# Fitting a minibinder to the helices of a HepT toxin

The surface we are looking at is formed mostly by two helical stretches, one near each end of the target's sequence. Leucines, a valine and several alanines give it a nonpolar middle, with charged side chains around the edge. It belongs to a HepT family RNase toxin from a type VII toxin-antitoxin system of Tessaracoccus.

Here is the target: MVPKQFSDVVVLERLRLIERQLRTLADIEANPDRGVIEQLAVERILTQLVDLAVGINLHIVGSLGNVAPTDAAESFREAAAQGLIPRAVAEALIPSVGMRNVLIHEYVRVDEQRVNKAVPLALEQFERYVQSVARWLAAHAG

And here is our starting binder, 68 residues long: EDEEDEENFEIFASAELGGAEDLDEEERERLLRRLRRRFRRRKREYKREGKSFLDMLADAIREKRRRR

Its first and third helices lie against the target, while the second stands back. Nothing here is measured in a lab: the structures are predicted, and each effect is judged from the computed interface. We compare each candidate with the working design, meaning the best one so far.

## Ser52Thr

We begin in the loop before the binder's third helix, where Ser52 only grazes the target's Glu19. With threonine there, the complex is predicted to form about as readily.

Thr52 makes a hydrogen bond to Glu19, while the binder's Arg68 stops resting against the target's Gly142. Both serine and threonine offer a hydroxyl, so the swap may matter little. We keep serine.

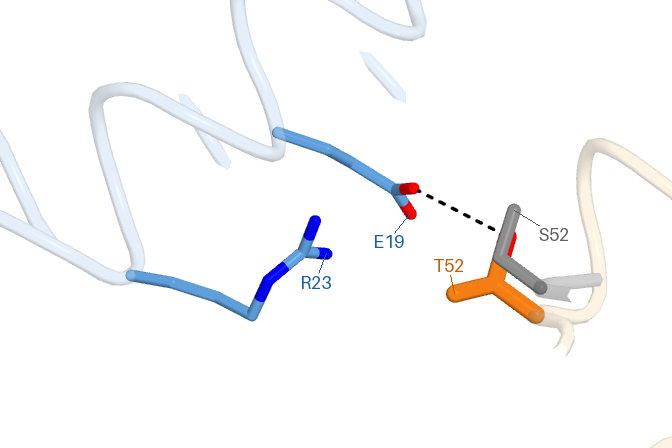
Ser52Thr beside the target's Glu19 and Arg23, with the old side chain in gray, the new one in orange and target residues in blue. Only one of the repeated predictions is pictured each time, with dashes for its possible hydrogen bonds; only those that persist from model to model count as bonds in the text.

## Glu4Arg

In the binder's first helix, Glu4 sits close to the target's Glu127, negative facing negative. In the model, arginine here leaves the binder better at binding the target.

Arg4 lies against Glu127 and forms a salt bridge with it, and the binder's Glu7 gains a bridge to the target's Arg135. Turning repulsion into attraction is the likely benefit. This becomes the working design.

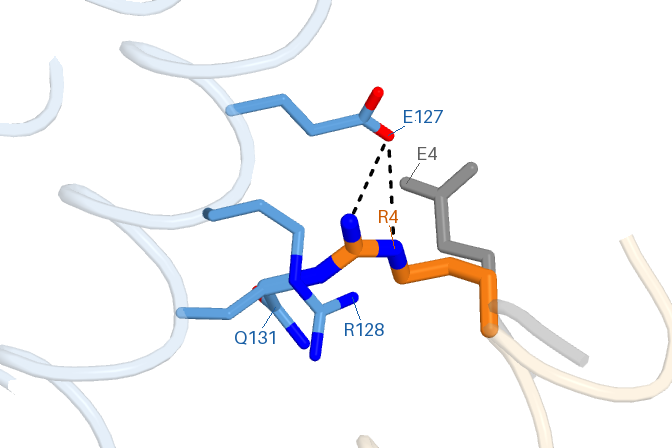
Glu4Arg with the target's Glu127, Arg128 and Gln131.

## Leu54His and Asp55Gln

Now two neighbors in the third helix change together. Leu54 nestles among the target's Leu15, Arg16, Glu19 and Val130, and Asp55 forms a salt bridge with Arg16. Predicted recognition of the target is far poorer than in the working design.

The model cannot place this binder reliably. A polar ring may suit the leucine's pocket badly, and glutamine lacks the charge for the bridge, but we cannot separate the two effects. We keep neither.

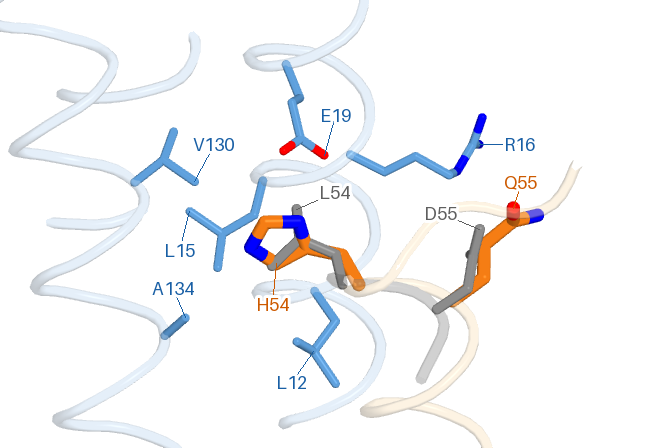
Leu54His and Asp55Gln with the target's Leu12, Leu15, Arg16, Glu19, Val130 and Ala134.

## Arg4Trp

Back to the binder's Arg4, paired with the target's Glu127. If it becomes tryptophan, the complex is expected to form less readily.

Trp4 finds no lasting contact. The binder's Asn8 loses a hydrogen bond to the target's Gln131, Leu54 leaves the target's Val130, and Glu3 comes near the target's like-charged Glu19. This position seems to need positive charge more than bulk, so arginine stays.

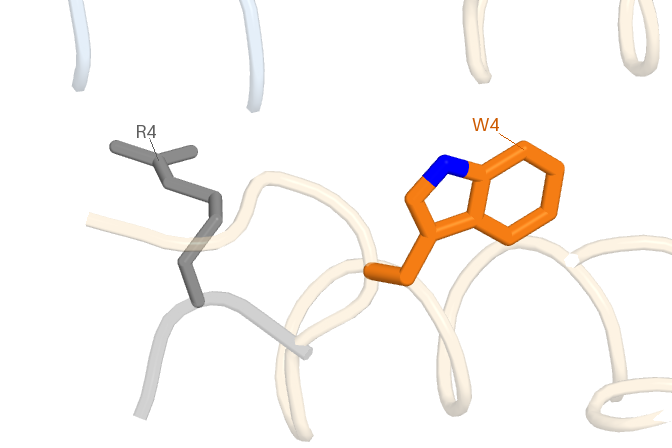
Arg4Trp, with the old binder laid onto the new pose and no target residue near enough to draw.

## Ala58Phe

Ala58, in the binder's third helix, just brushes the target's Leu12 and Arg16. Phenylalanine here appears, in the model, to leave the binder much worse at binding.

No dependable arrangement of the complex emerges. A lightly touching alanine can look like room to grow, but this gap is probably too narrow for a large side chain. Alanine stays.

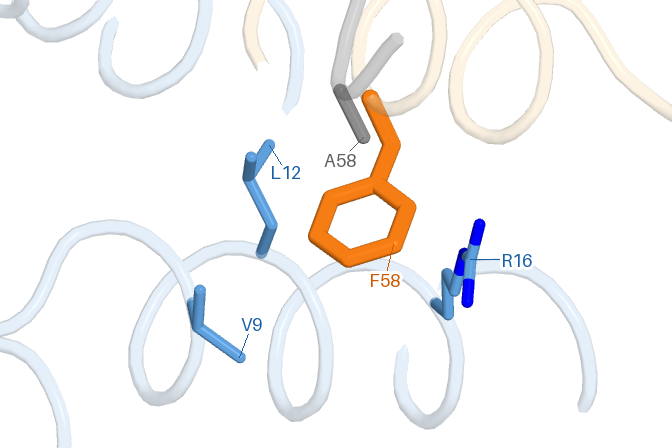
Ala58Phe with the target's Val9, Leu12 and Arg16.

## Leu31Glu

Leu31 belongs to the binder's second helix and has no persistent contact with the target. In the glutamate variant, predicted recognition improves over the working design.

Glu31 stays clear of the target too, so the contacts do not explain the gain. A negative charge might steady this arginine-rich helix, but that is conjecture. We carry Leu31Glu forward.

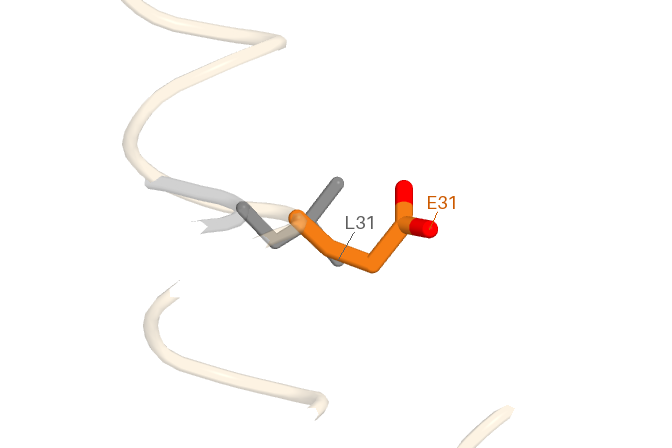
Leu31Glu, with no target residue close enough to show.

## Arg4Glu and Ala58Leu

The binder's Arg4 now rests on the target's Glu127 and Gln131, still bridging to the former, and Ala58 skims the target's Leu12 and Arg16. With both changed, the complex is predicted to form far less readily.

The binder's placement becomes uncertain. Glutamate presumably restores the earlier repulsion, and leucine may crowd the same gap as phenylalanine did. This candidate cannot apportion the blame, and we drop both changes.

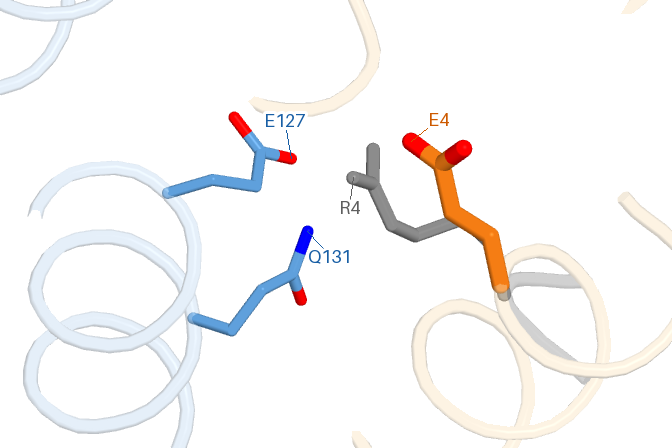
Arg4Glu with the target's Glu127 and Gln131.

## Ser14Thr

Farther along the first helix, Ser14 hardly reaches the target's Ala138 and Ala139. In the model, threonine makes the binder better at binding.

Thr14 settles against both alanines. The binder's Ile61 also gains contact with the target's Leu137, although Arg68 gives up its hydrogen bond to the backbone of the target's Gly142. The added methyl group probably fills a small nonpolar space. Thr14 joins the working design.

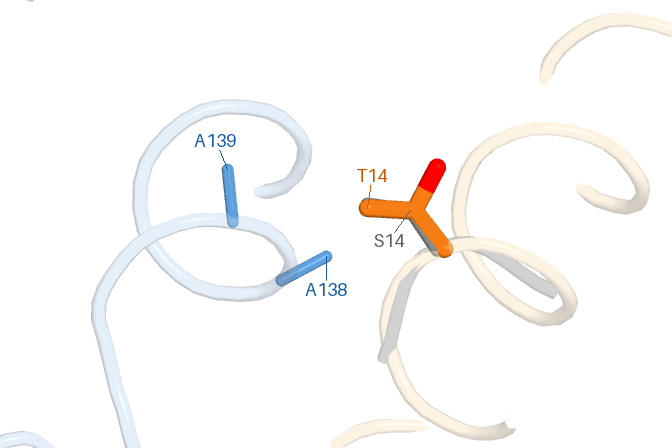
Ser14Thr with the target's Ala138 and Ala139.

## Arg38Glu and Lys64Asn

Arg38, in the second helix, makes no regular contact with the target. Lys64, in the third, by now only skirts the target's Ala138 and Ala141. In the variant with both changes, computed recognition is improved.

Neither new residue holds on to the target. Elsewhere, the binder's Arg4 regains contact with Gln131, Ser52 hydrogen-bonds to Glu19, and Arg68 recovers its bond to the Gly142 backbone. The effect looks indirect, and we cannot credit either change alone. Both go forward.

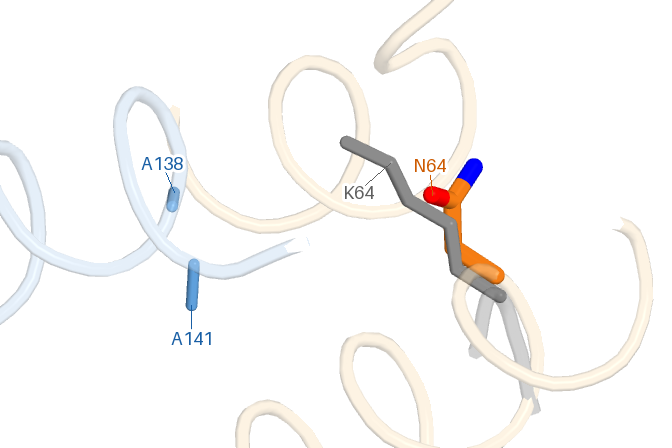
Lys64Asn with the target's Ala138 and Ala141.

## Ile11Leu and Leu54Phe

Ile11, in the first helix, lies on the target's Ala134 and Arg135, while Leu54 occupies its pocket between Leu15, Arg16, Glu19 and Val130. If the binder takes both changes, we expect the complex to form much less readily.

The model finds no convincing fit. Both replacements are nonpolar, so shape is the likely problem. Each ring tried at position 54 has fared badly, but always alongside another change, so the pocket is only a suspect. We retain Ile11 and Leu54.

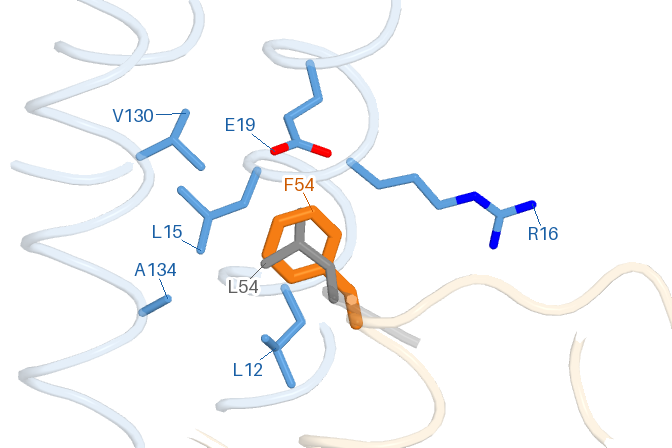
Leu54Phe with the target's Leu12, Leu15, Arg16, Glu19, Val130 and Ala134.

## Ile61Phe

Ile61, in the third helix, sits against the target's Leu137 and Ala141. Phenylalanine appears to leave the modelled binder far worse at binding.

Notice that the ring touches more of the target, adding Asp8, Leu12 and Ala138, while the binder's Arg4 slips off Gln131. Wider contact need not mean a better fit, and this spot may favor isoleucine's particular shape. Ile61 stays.

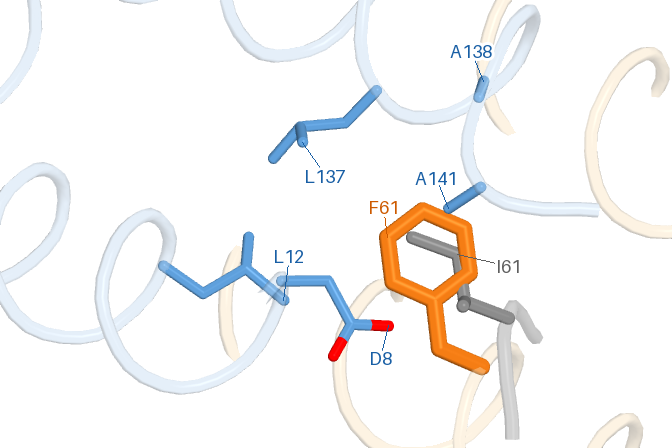
Ile61Phe with the target's Asp8, Leu12, Leu137, Ala138 and Ala141.

## Arg40Lys

Arg40 is another second-helix residue with no stable contact to the target. In the lysine variant, predicted recognition is about equal to that of the working design.

Lys40 is also out of reach. The binder's Arg4 lies less closely against Glu127 and Gln131, but keeps its salt bridge. Preserving the charge at a remote position plausibly alters little, and we leave Arg40 in place.

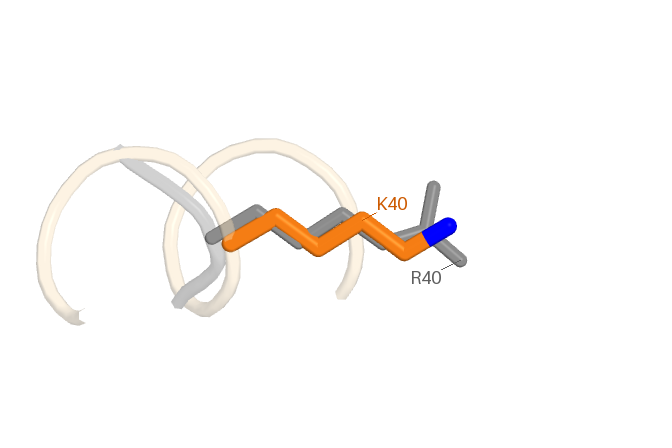
Arg40Lys, with no target residue near enough to appear.

## Leu57Phe

Leu57, in the third helix, covers the target's Ala134. With phenylalanine there, the complex is predicted to form far less readily.

The ring spreads onto the target's Leu12, Leu137 and Ala138, and the binder's Ala58 meets Leu12. But Glu7 loses its bridge to Arg135, Arg4 leaves Gln131, Ile61 leaves Ala141, and the binder's Arg62 approaches the target's positive Arg16. The extra bulk seems to shift the binder out of its seat. We keep leucine.

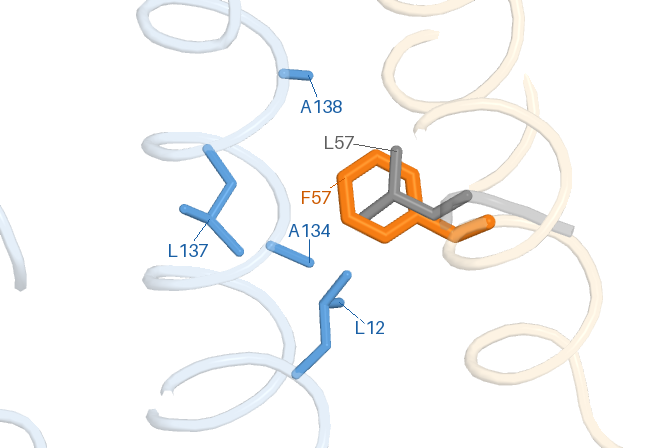
Leu57Phe with the target's Leu12, Ala134, Leu137 and Ala138.

## Ala15Phe

The binder's Ala15, in the first helix, meets the target's Ala138, one methyl group against another. In the model, phenylalanine leaves the binder much worse at binding.

Phe15 reaches Ala141 as well as Ala138. Again the bridge from the binder's Glu7 to Arg135 goes, and Arg62 nears the target's Arg16. The ring probably wedges apart helices that alanine lets approach closely. Ala15 stays.

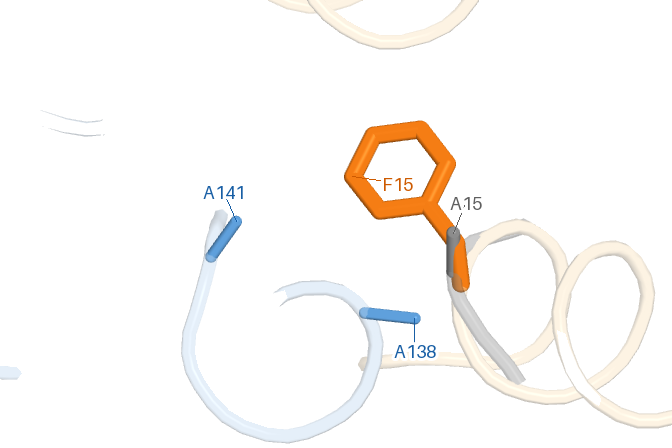
Ala15Phe with the target's Ala138 and Ala141.

## Ser52Thr revisited

In the current working design, the loop residue Ser52 donates a hydrogen bond to the target's Glu19. With threonine in its place, computed recognition is about the same.

This time Thr52 merely grazes the target's Glu19 and Arg23. Gaining the bond earlier and losing it now make little difference, which suggests it contributes little. Serine remains.

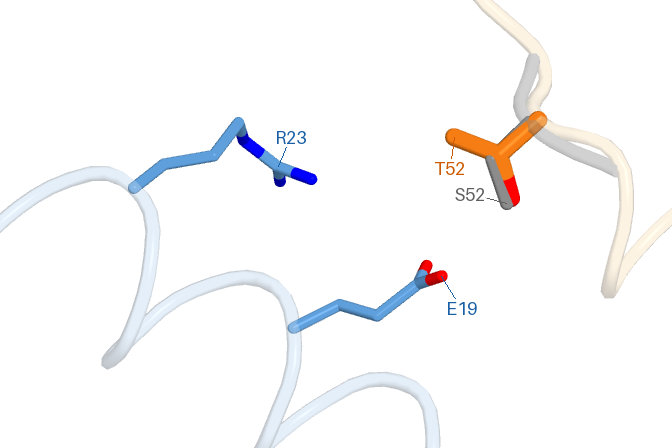
Ser52Thr in the updated binder, with the target's Glu19 and Arg23.

## Ile61Val

We return to the binder's Ile61, against the target's Leu137 and Ala141. If it becomes valine, the complex is expected to form far less readily.

Val61 keeps Ala141 and touches Asp8 but loses Leu137, while the binder's Leu57 picks up the target's Leu12. With a larger and a smaller side chain both faring badly, the space seems closely matched to isoleucine, which we keep.

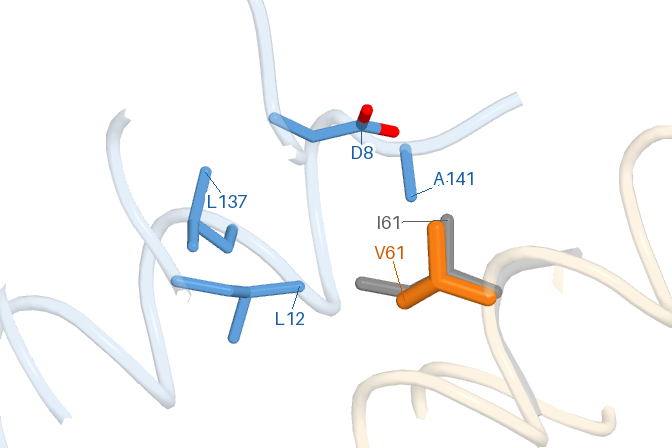
Ile61Val with the target's Asp8, Leu12, Leu137 and Ala141.

## What this target wants

The best design overall carries Glu4Arg, Ser14Thr, Leu31Glu, Arg38Glu and Lys64Asn. It is predicted to bind far better than the starting binder, with a confidently modelled interface.

Here is its sequence: EDERDEENFEIFATAELGGAEDLDEEERERELRRLRREFRRRKREYKREGKSFLDMLADAIRENRRRR

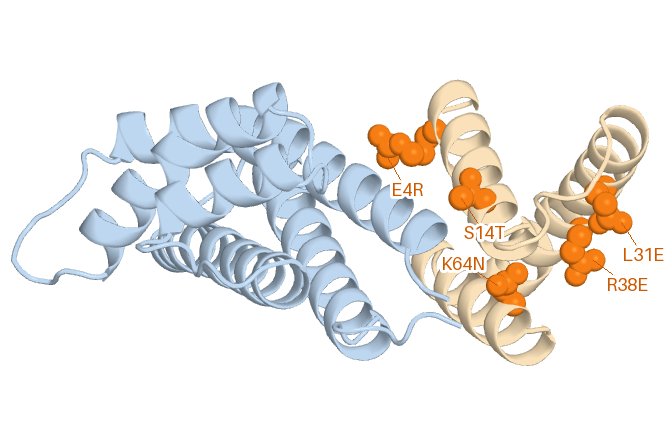
The whole final complex, with the target in pale blue, the binder in pale orange and the side chains that differ from the start as orange spheres.

The predictions favor a closely fitted nonpolar center. The binder's Leu54 sits by the target's Leu15 and Val130, Ile11 and Leu57 cover Ala134, and Ile61 meets Leu137 and Ala141. Near the target's Ala138 they favor small side chains, threonine at binder position 14 and alanine at 15, and they prefer alanine at 58 as well.

Around the edge, they favor opposite charges. The clearest case is the binder's Arg4 against the target's Glu127. The modelled interface also pairs the binder's Glu7 and Glu10 with Arg135, Asp55 with Arg16, and Arg65 with Asp8, though none of these is tested alone. Position 52 accepts serine or threonine, and the gains involving positions 31, 38 and 64 have no direct contact to explain them.

What the predictions discourage is a negative charge or tryptophan at binder position 4, aromatic rings at 15, 57, 58 and 61, and shortening Ile61 to valine. On this surface, they favor a side chain that fits the available space over one that simply touches more of the target.